Nanobody mutations at the surface of a fungal peptidylprolyl isomerase

The target is a peptidylprolyl isomerase from Hypocreales, possibly one domain of a larger protein. Its site is a patch of strands and helices bordered by loops.

Target sequence: MGVTKTTHTAGNGAQPSNGDTVTIEYTGYLKDPSKPNNKGDKFDSSVGRGDFVVKIGVGQVIKGWDEGVTKMKVGEKATLDISSDYGYGAKGFPGHIPPNSDLIFDVELKNVKK

Starting nanobody (VHH): QVQLQESGGGLVQAGGSLRLSCAASGSGGPLIVRGWYRQAPGKQRELVAVILDSTTYYADSVKGRFTISRDNAKNTVYLQMDSLRPEDTAVYYCNAKYSLVAPYEYWGQGTQVTVSS

Here is the predicted structure of the unmutated complex.
């Protein structure tokens, strides 16, 4: 199914192209339809550690981020609903992400550097 | 370039303890996910313990006997191994990632742990 982006705060800045460096604040949850906003257990967050800086659109992050974040603009806050095949797939990540987990990420795109 | 260096392995009698260390250098930022894996001869590498921020996970075979911890000031992660058994004999590898969303994993060279009866 891929990734579905729901925008909560519109951005008005630059939109990243593949290969751009992005600065992101995020919180990731296992998707759990029985919970409010489908947010199950939190497995990771950049909040309190400093923002995450990475090249986007080039496979340095999970596929759902490469496709979802490149559709955002600087200043945008959004939720990415990511199917497991766009996340960690059947492998998951032991102890934190079970096999075949769908994911919910709250993300804010804070900066893009070309 | 990120480099991971394990230390603290060796020979120990069953029931004994060892503490493994894994120092990281050359990273451009914090290594958020740190872990320990092990591989016995003829077996697949298996997860032993992982730490993400303050959240820990242990394989069932070591739960209650092994403790993973980290010292961010030294960029070092530890594995305290208590009540060691001969089946814990393996090469122990440390592992790191910048975050869960980053696919690339960094690996140490490994340190041998041998538990004799």
């Amino acid at each position: 199914m891929g990734v579905t982006k729901t925008t909560h705060t519109a951005g008005n800045g630059a939109q990243p192209s593949n290969g751009d460096t992005v600065t992101i604040e995020y919180t990731g949850y296992l998707k759990d339809p029985s919970k409010p906003n489908n947010k199950g257990d939190k497995f990771d967050s950049s909040v309190g550690r400093g923002d995450f800086v990475v090249k986007i659109g080039v496979g340095q992050v999970i596929k759902g981020w490469d496709e979802g974040v490149t559709k955002m603009k600087v200043g945008e806050k959004a939720t990415l609903d990511i199917s497991s095949d766009y996340g960690y797939g059947a492998k998951g990540f032991p102890g934190h992400i079970p096999p075949n987990s769908d994911l919910i990420f709250d993300v804010e795109l804070k900066n893009v550097k070309k | 370039q990120v480099q991971l260096q394990e230390s603290g392995g060796g020979l120990v009698q069953a029931g004994g303890s060892l503490r493994l260390s894994c120092a990281a250098s050359g990273s451009g930022g914090p290594l958020i996910v740190r872990g320990w894996y092990r591989q016995a001869p003829g077996k697949q590498r298996e997860l032993v313990a992982v730490i993400l921020d303050s959240t820990t996970y242990y394989a069932d075979s070591v739960k209650g006997r092994f403790t993973i911890s980290r010292d961010n000031a030294k960029n070092t992660v530890y594995l305290q191994m208590d009540s060691l058994r001969p089946e814990d004999t393996a090469v122990y590898y440390c592992n790191a990632k910048y975050s869960l969303v980053a696919p690339y994993e960094y690996w140490g060279q490994g340190t041998q742990v041998t538990v004799s009866s």

The target's strands contribute Y26, F43, D44, F52, V53 and F105, its helices W65 and Y88, and its loops R49, D51, G59 to I62 and F93 to I97. Numbering is sequential along each chain and follows no antibody scheme. Structures and effects are computed, not measured: each outcome rests on how a structure prediction model rates the interface.

Mutations are always in the binder. Each mutant is built on and compared with the reference, the best design so far. The first reference is the starting nanobody, which the model cannot place reliably on the target.

1. What happens with L100K and P103F, both in CDR3? Neither original residue has a known partner. Predicted binding is reduced. The mutant has no reliable placement either, so contacts cannot explain the decline.

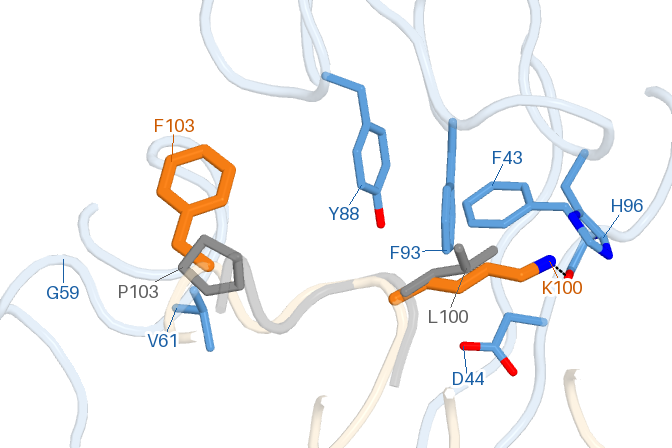
Binder mutations L100K and P103F near target F43, D44, V61 and F93, with old side chains gray, new ones orange and target residues blue. Throughout, dashed lines are the polar contacts of just the one model drawn; a bond that most other predictions lack is treated as absent in the text.

2. How does the nanobody respond to T55S in CDR2 and L100I in CDR3? These conservative changes also replace residues with no known partners. Predicted binding is essentially unchanged, and the placement remains uncertain.

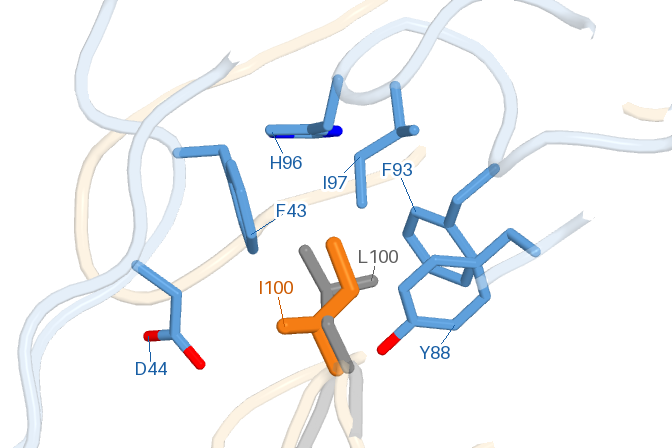
L100I with target F43, D44, Y88 and F93.

3. What if L100I is paired with I32T in CDR1? Again, the old contacts are unknown. The pair is predicted to be tolerated, with no clear gain. Contacts do emerge: T32 rests against target R49, while I100 lies among target F43, D44, F93, H96 and I97 and hydrogen-bonds through its backbone to Y88. The starting design remains the reference.

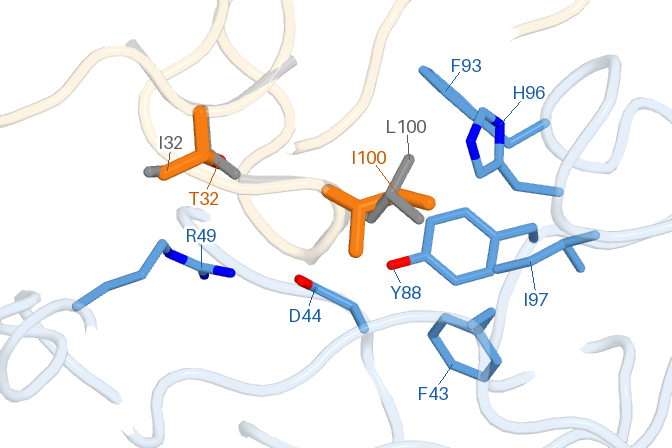
L100I and I32T with target F43, R49, Y88 and F93.

4. What comes of I32H in CDR1 and P103I in CDR3, neither yet with an established partner? Predicted affinity is much higher, and this mutant becomes the reference. H32 hydrogen-bonds to target D44 and R49. I103 lies along target Q60, V61 and I62, forming a backbone-to-backbone hydrogen bond with Q60. Histidine can both donate and accept hydrogen bonds, and replacing proline frees a backbone NH, so either mutation could account for the gain.

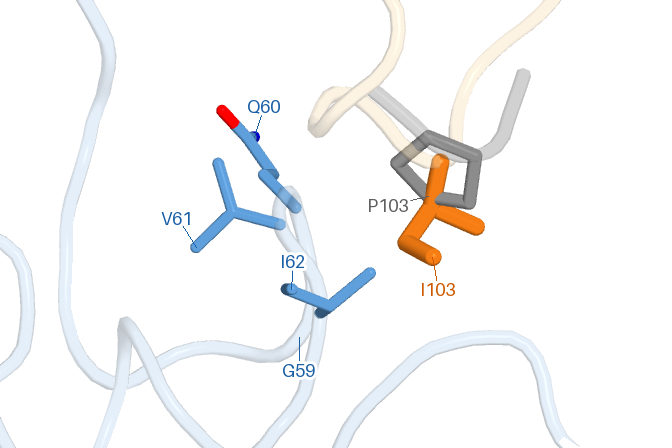
P103I with target G59, Q60, V61 and I62.

5. How do G29M in CDR1 and T55S in CDR2 fare? G29 has no consistent contact, and T55 only grazes target H96. Predicted binding is improved, and both mutations pass into the reference. M29 covers target F52 and V53, probably burying nonpolar surface that glycine cannot reach, while S55 hydrogen-bonds to H96. Their separate shares are unknown.

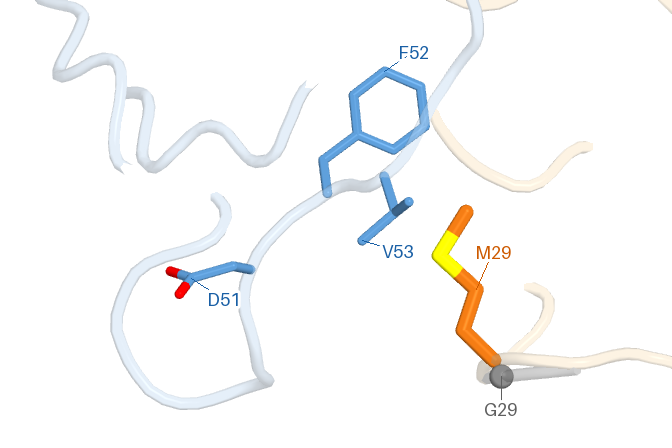
G29M with target D51, F52 and V53.

6. What is the effect of Y57W in CDR2 with S99V in CDR3? Y57 lies against target P94 and G95, and S99 hydrogen-bonds to target Y26 and touches F52. Predicted binding stays about level, so the reference stands. W57 keeps the same partners, while V99 retains F52 but loses the hydrogen bond. Binder H32 loses its bond to D44, and binder D53 forms a salt bridge with R49 but nears the like charge of D44. These shifts may offset one another.

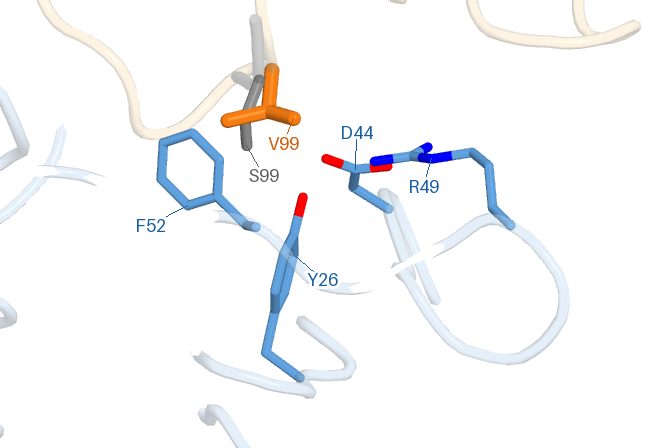
S99V with target Y26, D44, R49 and F52.

7. What about H32S with L100R? H32 bonds to target D44 and R49, while L100 nestles against target F43, D44 and F93, its backbone bonded to Y88. The pair is predicted to be severely damaging, and the model can no longer place the binder reliably. Serine may be too short to reach both partners, and arginine's charge may suit the aromatic surroundings poorly. Lysine at 100 also appeared in a losing pair.

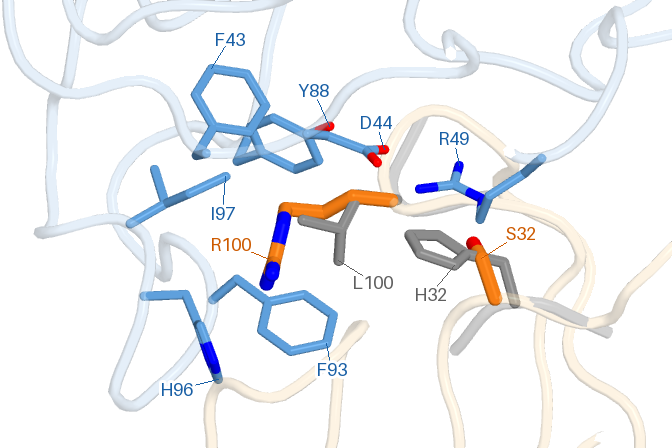
L100R and H32S with target F43, D44, R49 and F93.

8. Where do L52Q in CDR2 and L100V lead? Binder L52 leans on target H96, and L100 on F43, D44 and F93. Predicted affinity is far lower. Q52 adds hydrogen bonds to D44 and H96, and V100 keeps leucine's neighbors, but binder H32 loses its bond to D44, S55 its bond to H96, and V50 its contact with F93. Glutamine may be competing for partners that were already well served.

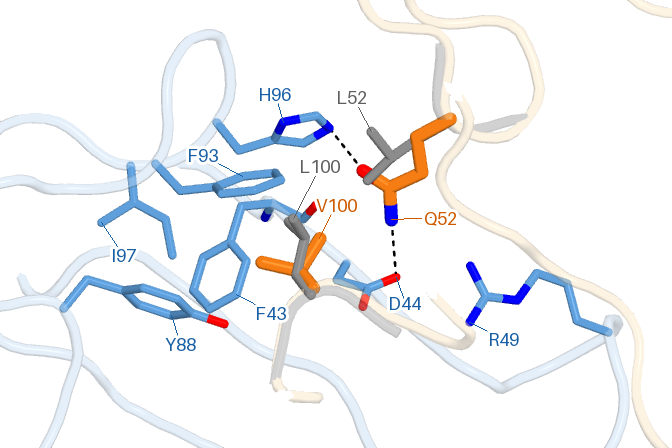
L100V and L52Q with target F43, D44, F93 and H96.

9. What follows from Y57M with Y98H in CDR3? The tyrosines rest on target P94 and G95, and on target F52, respectively. The changes are expected to hurt. M57 keeps both partners, but H98 only brushes R49 and F52, and binder L100 loses F43. Thinner coverage of the target's aromatic rings, or loss of a flat ring against P94, could be responsible.

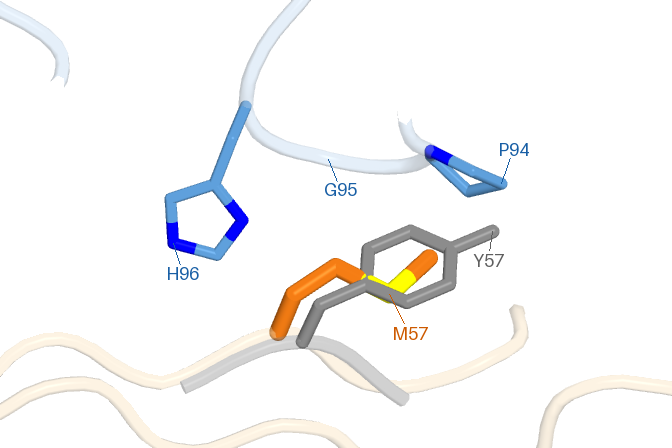
Y57M with target P94, G95 and H96.

10. How does CDR3 respond to L100I with E105W? L100 contacts target F43, D44 and F93, whereas E105 has no regular partner. The pair is expected to help, and becomes the reference. I100 keeps leucine's contacts, including the backbone bond to Y88, and adds I97. W105 settles against F93, which binder V33 no longer touches. Better nonpolar coverage of this loop is a plausible reason, though neither mutation is tested alone.

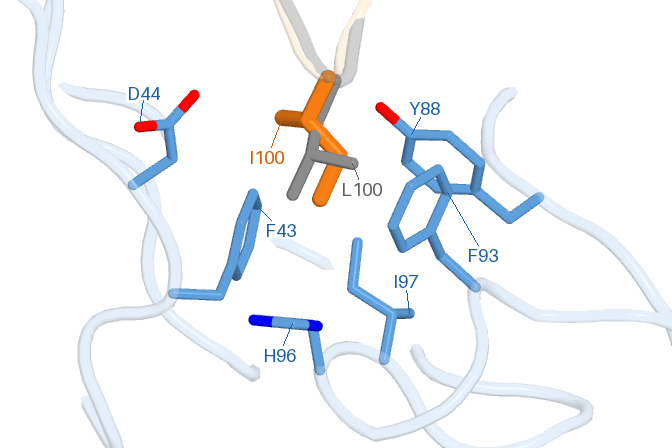
L100I with target F43, Y88, F93 and I97.

11. What do M29R and S99W do? M29 covers target F52 and V53, and S99 bonds to Y26 beside F52. They are predicted to impair binding greatly. R29 exchanges its nonpolar contacts for a hydrogen bond to the backbone of target D51. W99 presses against Y26, S46, R49 and F52 without serine's hydrogen bond, while binder Y98 loses F52. Both uncovering F52 and crowding position 99 may be costly.

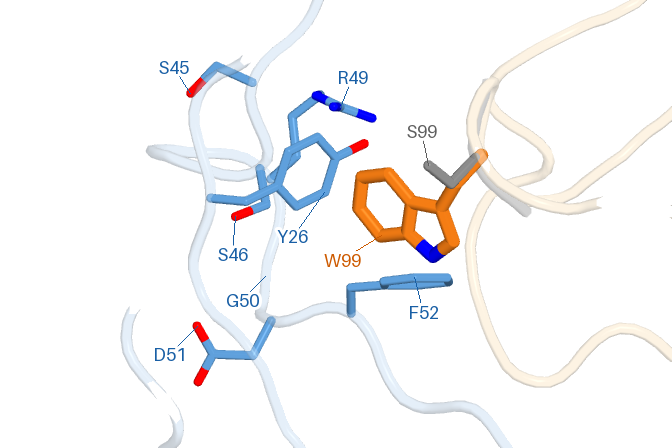
S99W with target Y26, S46, R49 and F52.

12. What results from V101A and Y104F in CDR3? V101 sits among target F52, I62, W65 and F105, with backbone bonds to I62 and Y88, and Y104 lies against Q60. Predicted affinity is lower. A101 preserves both backbone bonds, but its side chain reaches only W65, and F104 merely skims G59 and Q60. An underfilled hydrophobic pocket is a likely cause, though the missing tyrosine hydroxyl may contribute.

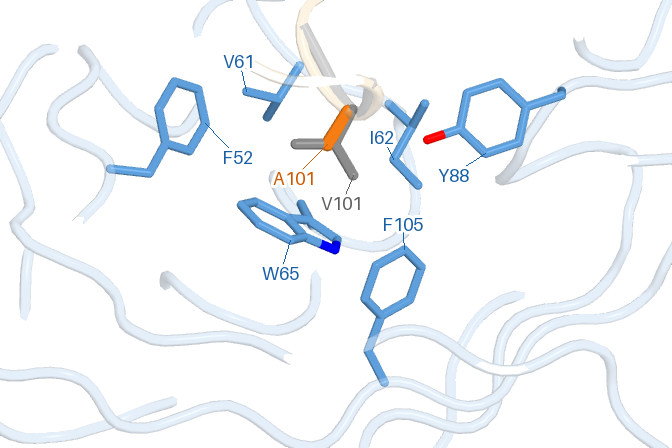
V101A with target F52, I62, W65 and F105.

13. How do S55D and S99F compare with the reference? The serines hydrogen-bond to target H96 and Y26, respectively. Predicted binding is sharply reduced. Both bonds disappear: D55 hardly reaches H96, and F99 lies against Y26, S46 and F52. Binder Y98 again loses F52, and I100 loses I97, suggesting that a bulky residue at 99 displaces its neighbors.

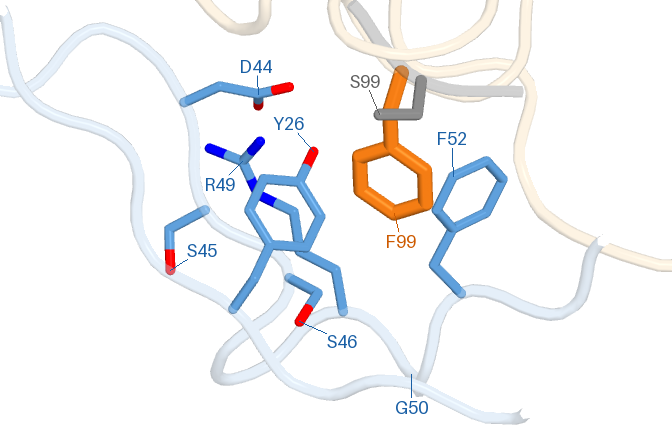
S99F with target Y26, S46 and F52.

14. What happens when L52Y accompanies S99M? L52 now touches target D44 and H96, and S99 bonds to Y26. The combination is expected to hurt badly. Y52 hydrogen-bonds to D44 and R49, while binder H32 loses its bond to D44. M99 spreads across Y26, D44, S45 and F52 without serine's hydrogen bond. The result fits both competition for D44 and a size limit at 99, where the compact valine was tolerated.

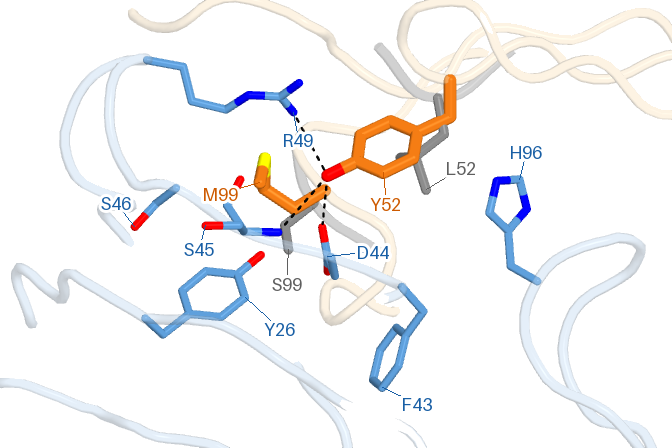
L52Y and S99M with target Y26, D44, S45, R49 and H96.

15. What is the outcome of L52M with Y98H? L52 rests against target D44 and H96, and Y98 against F52. Predicted binding is about the same, and the reference is kept. M52 preserves leucine's contacts, probably because it is similarly sized and nonpolar. H98 holds on to F52 this time and adds a backbone bond to R49. This hints that Y57M caused the loss in mutant 9, although the reference has since changed.

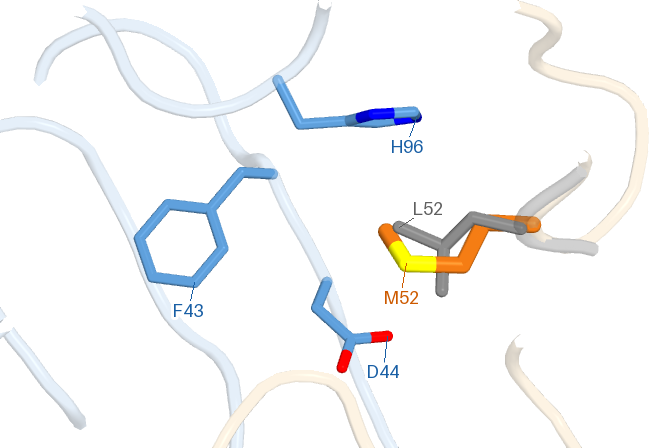
L52M with target F43, D44 and H96.

16. How do H32E and Y57N fare? H32 bonds to target D44 and R49, and Y57 covers P94 and G95. The pair is predicted to be damaging. E32 forms a salt bridge with R49 but no bond to the similarly charged D44. N57 touches only G95, and binder Y98 loses F52. The salt bridge apparently cannot make up for these losses.

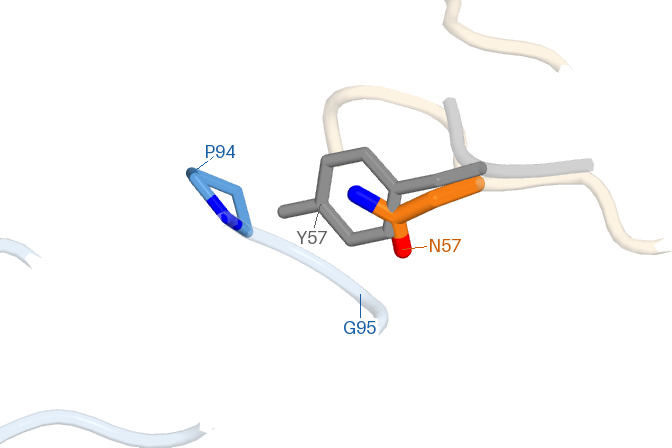
Y57N with target P94 and G95.

17. What do S55F and Y98L bring? S55 hydrogen-bonds to target H96, and Y98 rests on F52. These mutations are predicted to impair binding. F55 lies against G95 and H96 but cannot make serine's hydrogen bond, L98 scarcely meets F52, and binder V101 loses its backbone bond to Y88. Any of these losses could contribute.

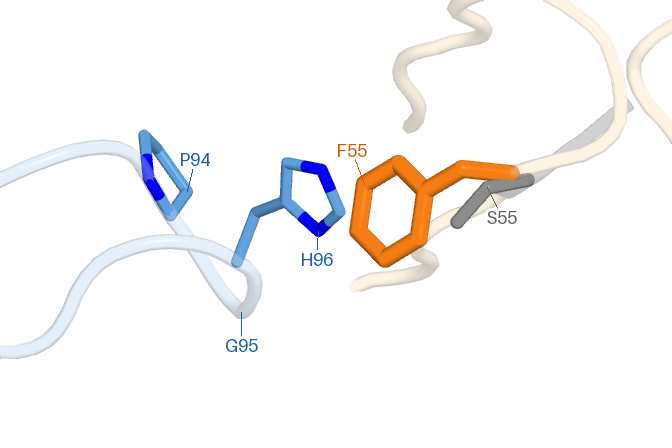
S55F with target P94, G95 and H96.

The best design overall is mutant 10, carrying G29M, I32H, T55S, L100I, P103I and E105W. Its interface is modelled with confidence, and its predicted binding is far better than that of the start.

Final sequence: QVQLQESGGGLVQAGGSLRLSCAASGSGMPLHVRGWYRQAPGKQRELVAVILDSSTYYADSVKGRFTISRDNAKNTVYLQMDSLRPEDTAVYYCNAKYSIVAIYWYWGQGTQVTVSS

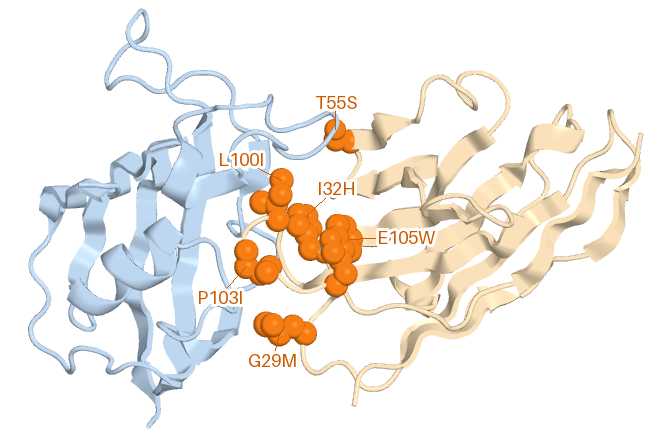
The whole final complex, with the target pale blue, the binder pale orange and side chains that differ from the start as orange spheres.

What does this target want from a binder? Because mutations come in pairs, preferences at single positions are inferences. The predictions favor a hydrophobic CDR3 core: I100 against target F43, F93 and I97, V101 filling the pocket of F52, I62, W65 and F105, and I103 along Q60 to I62. Backbone hydrogen bonds to target Y88, I62 and Q60 hold this stretch in place.

Around that core, they favor nonpolar or aromatic cover: M29 and a ring at 98 on target F52, W105 on F93, tyrosine or tryptophan at 57 on P94, Y104 on Q60, and leucine or methionine at 52 beside H96. The preferred polar residues are H32 for target D44 and R49, S55 for H96, and a small residue at 99, where serine bonds to Y26.

The predictions argue against bulk at 99, positive charge at 29 or 100, a smaller side chain at 101, replacing H32 or S55, and hydrogen-bonding groups at 52 that compete for D44. Extra polar contacts do not ensure better predicted binding, especially when existing ones are displaced.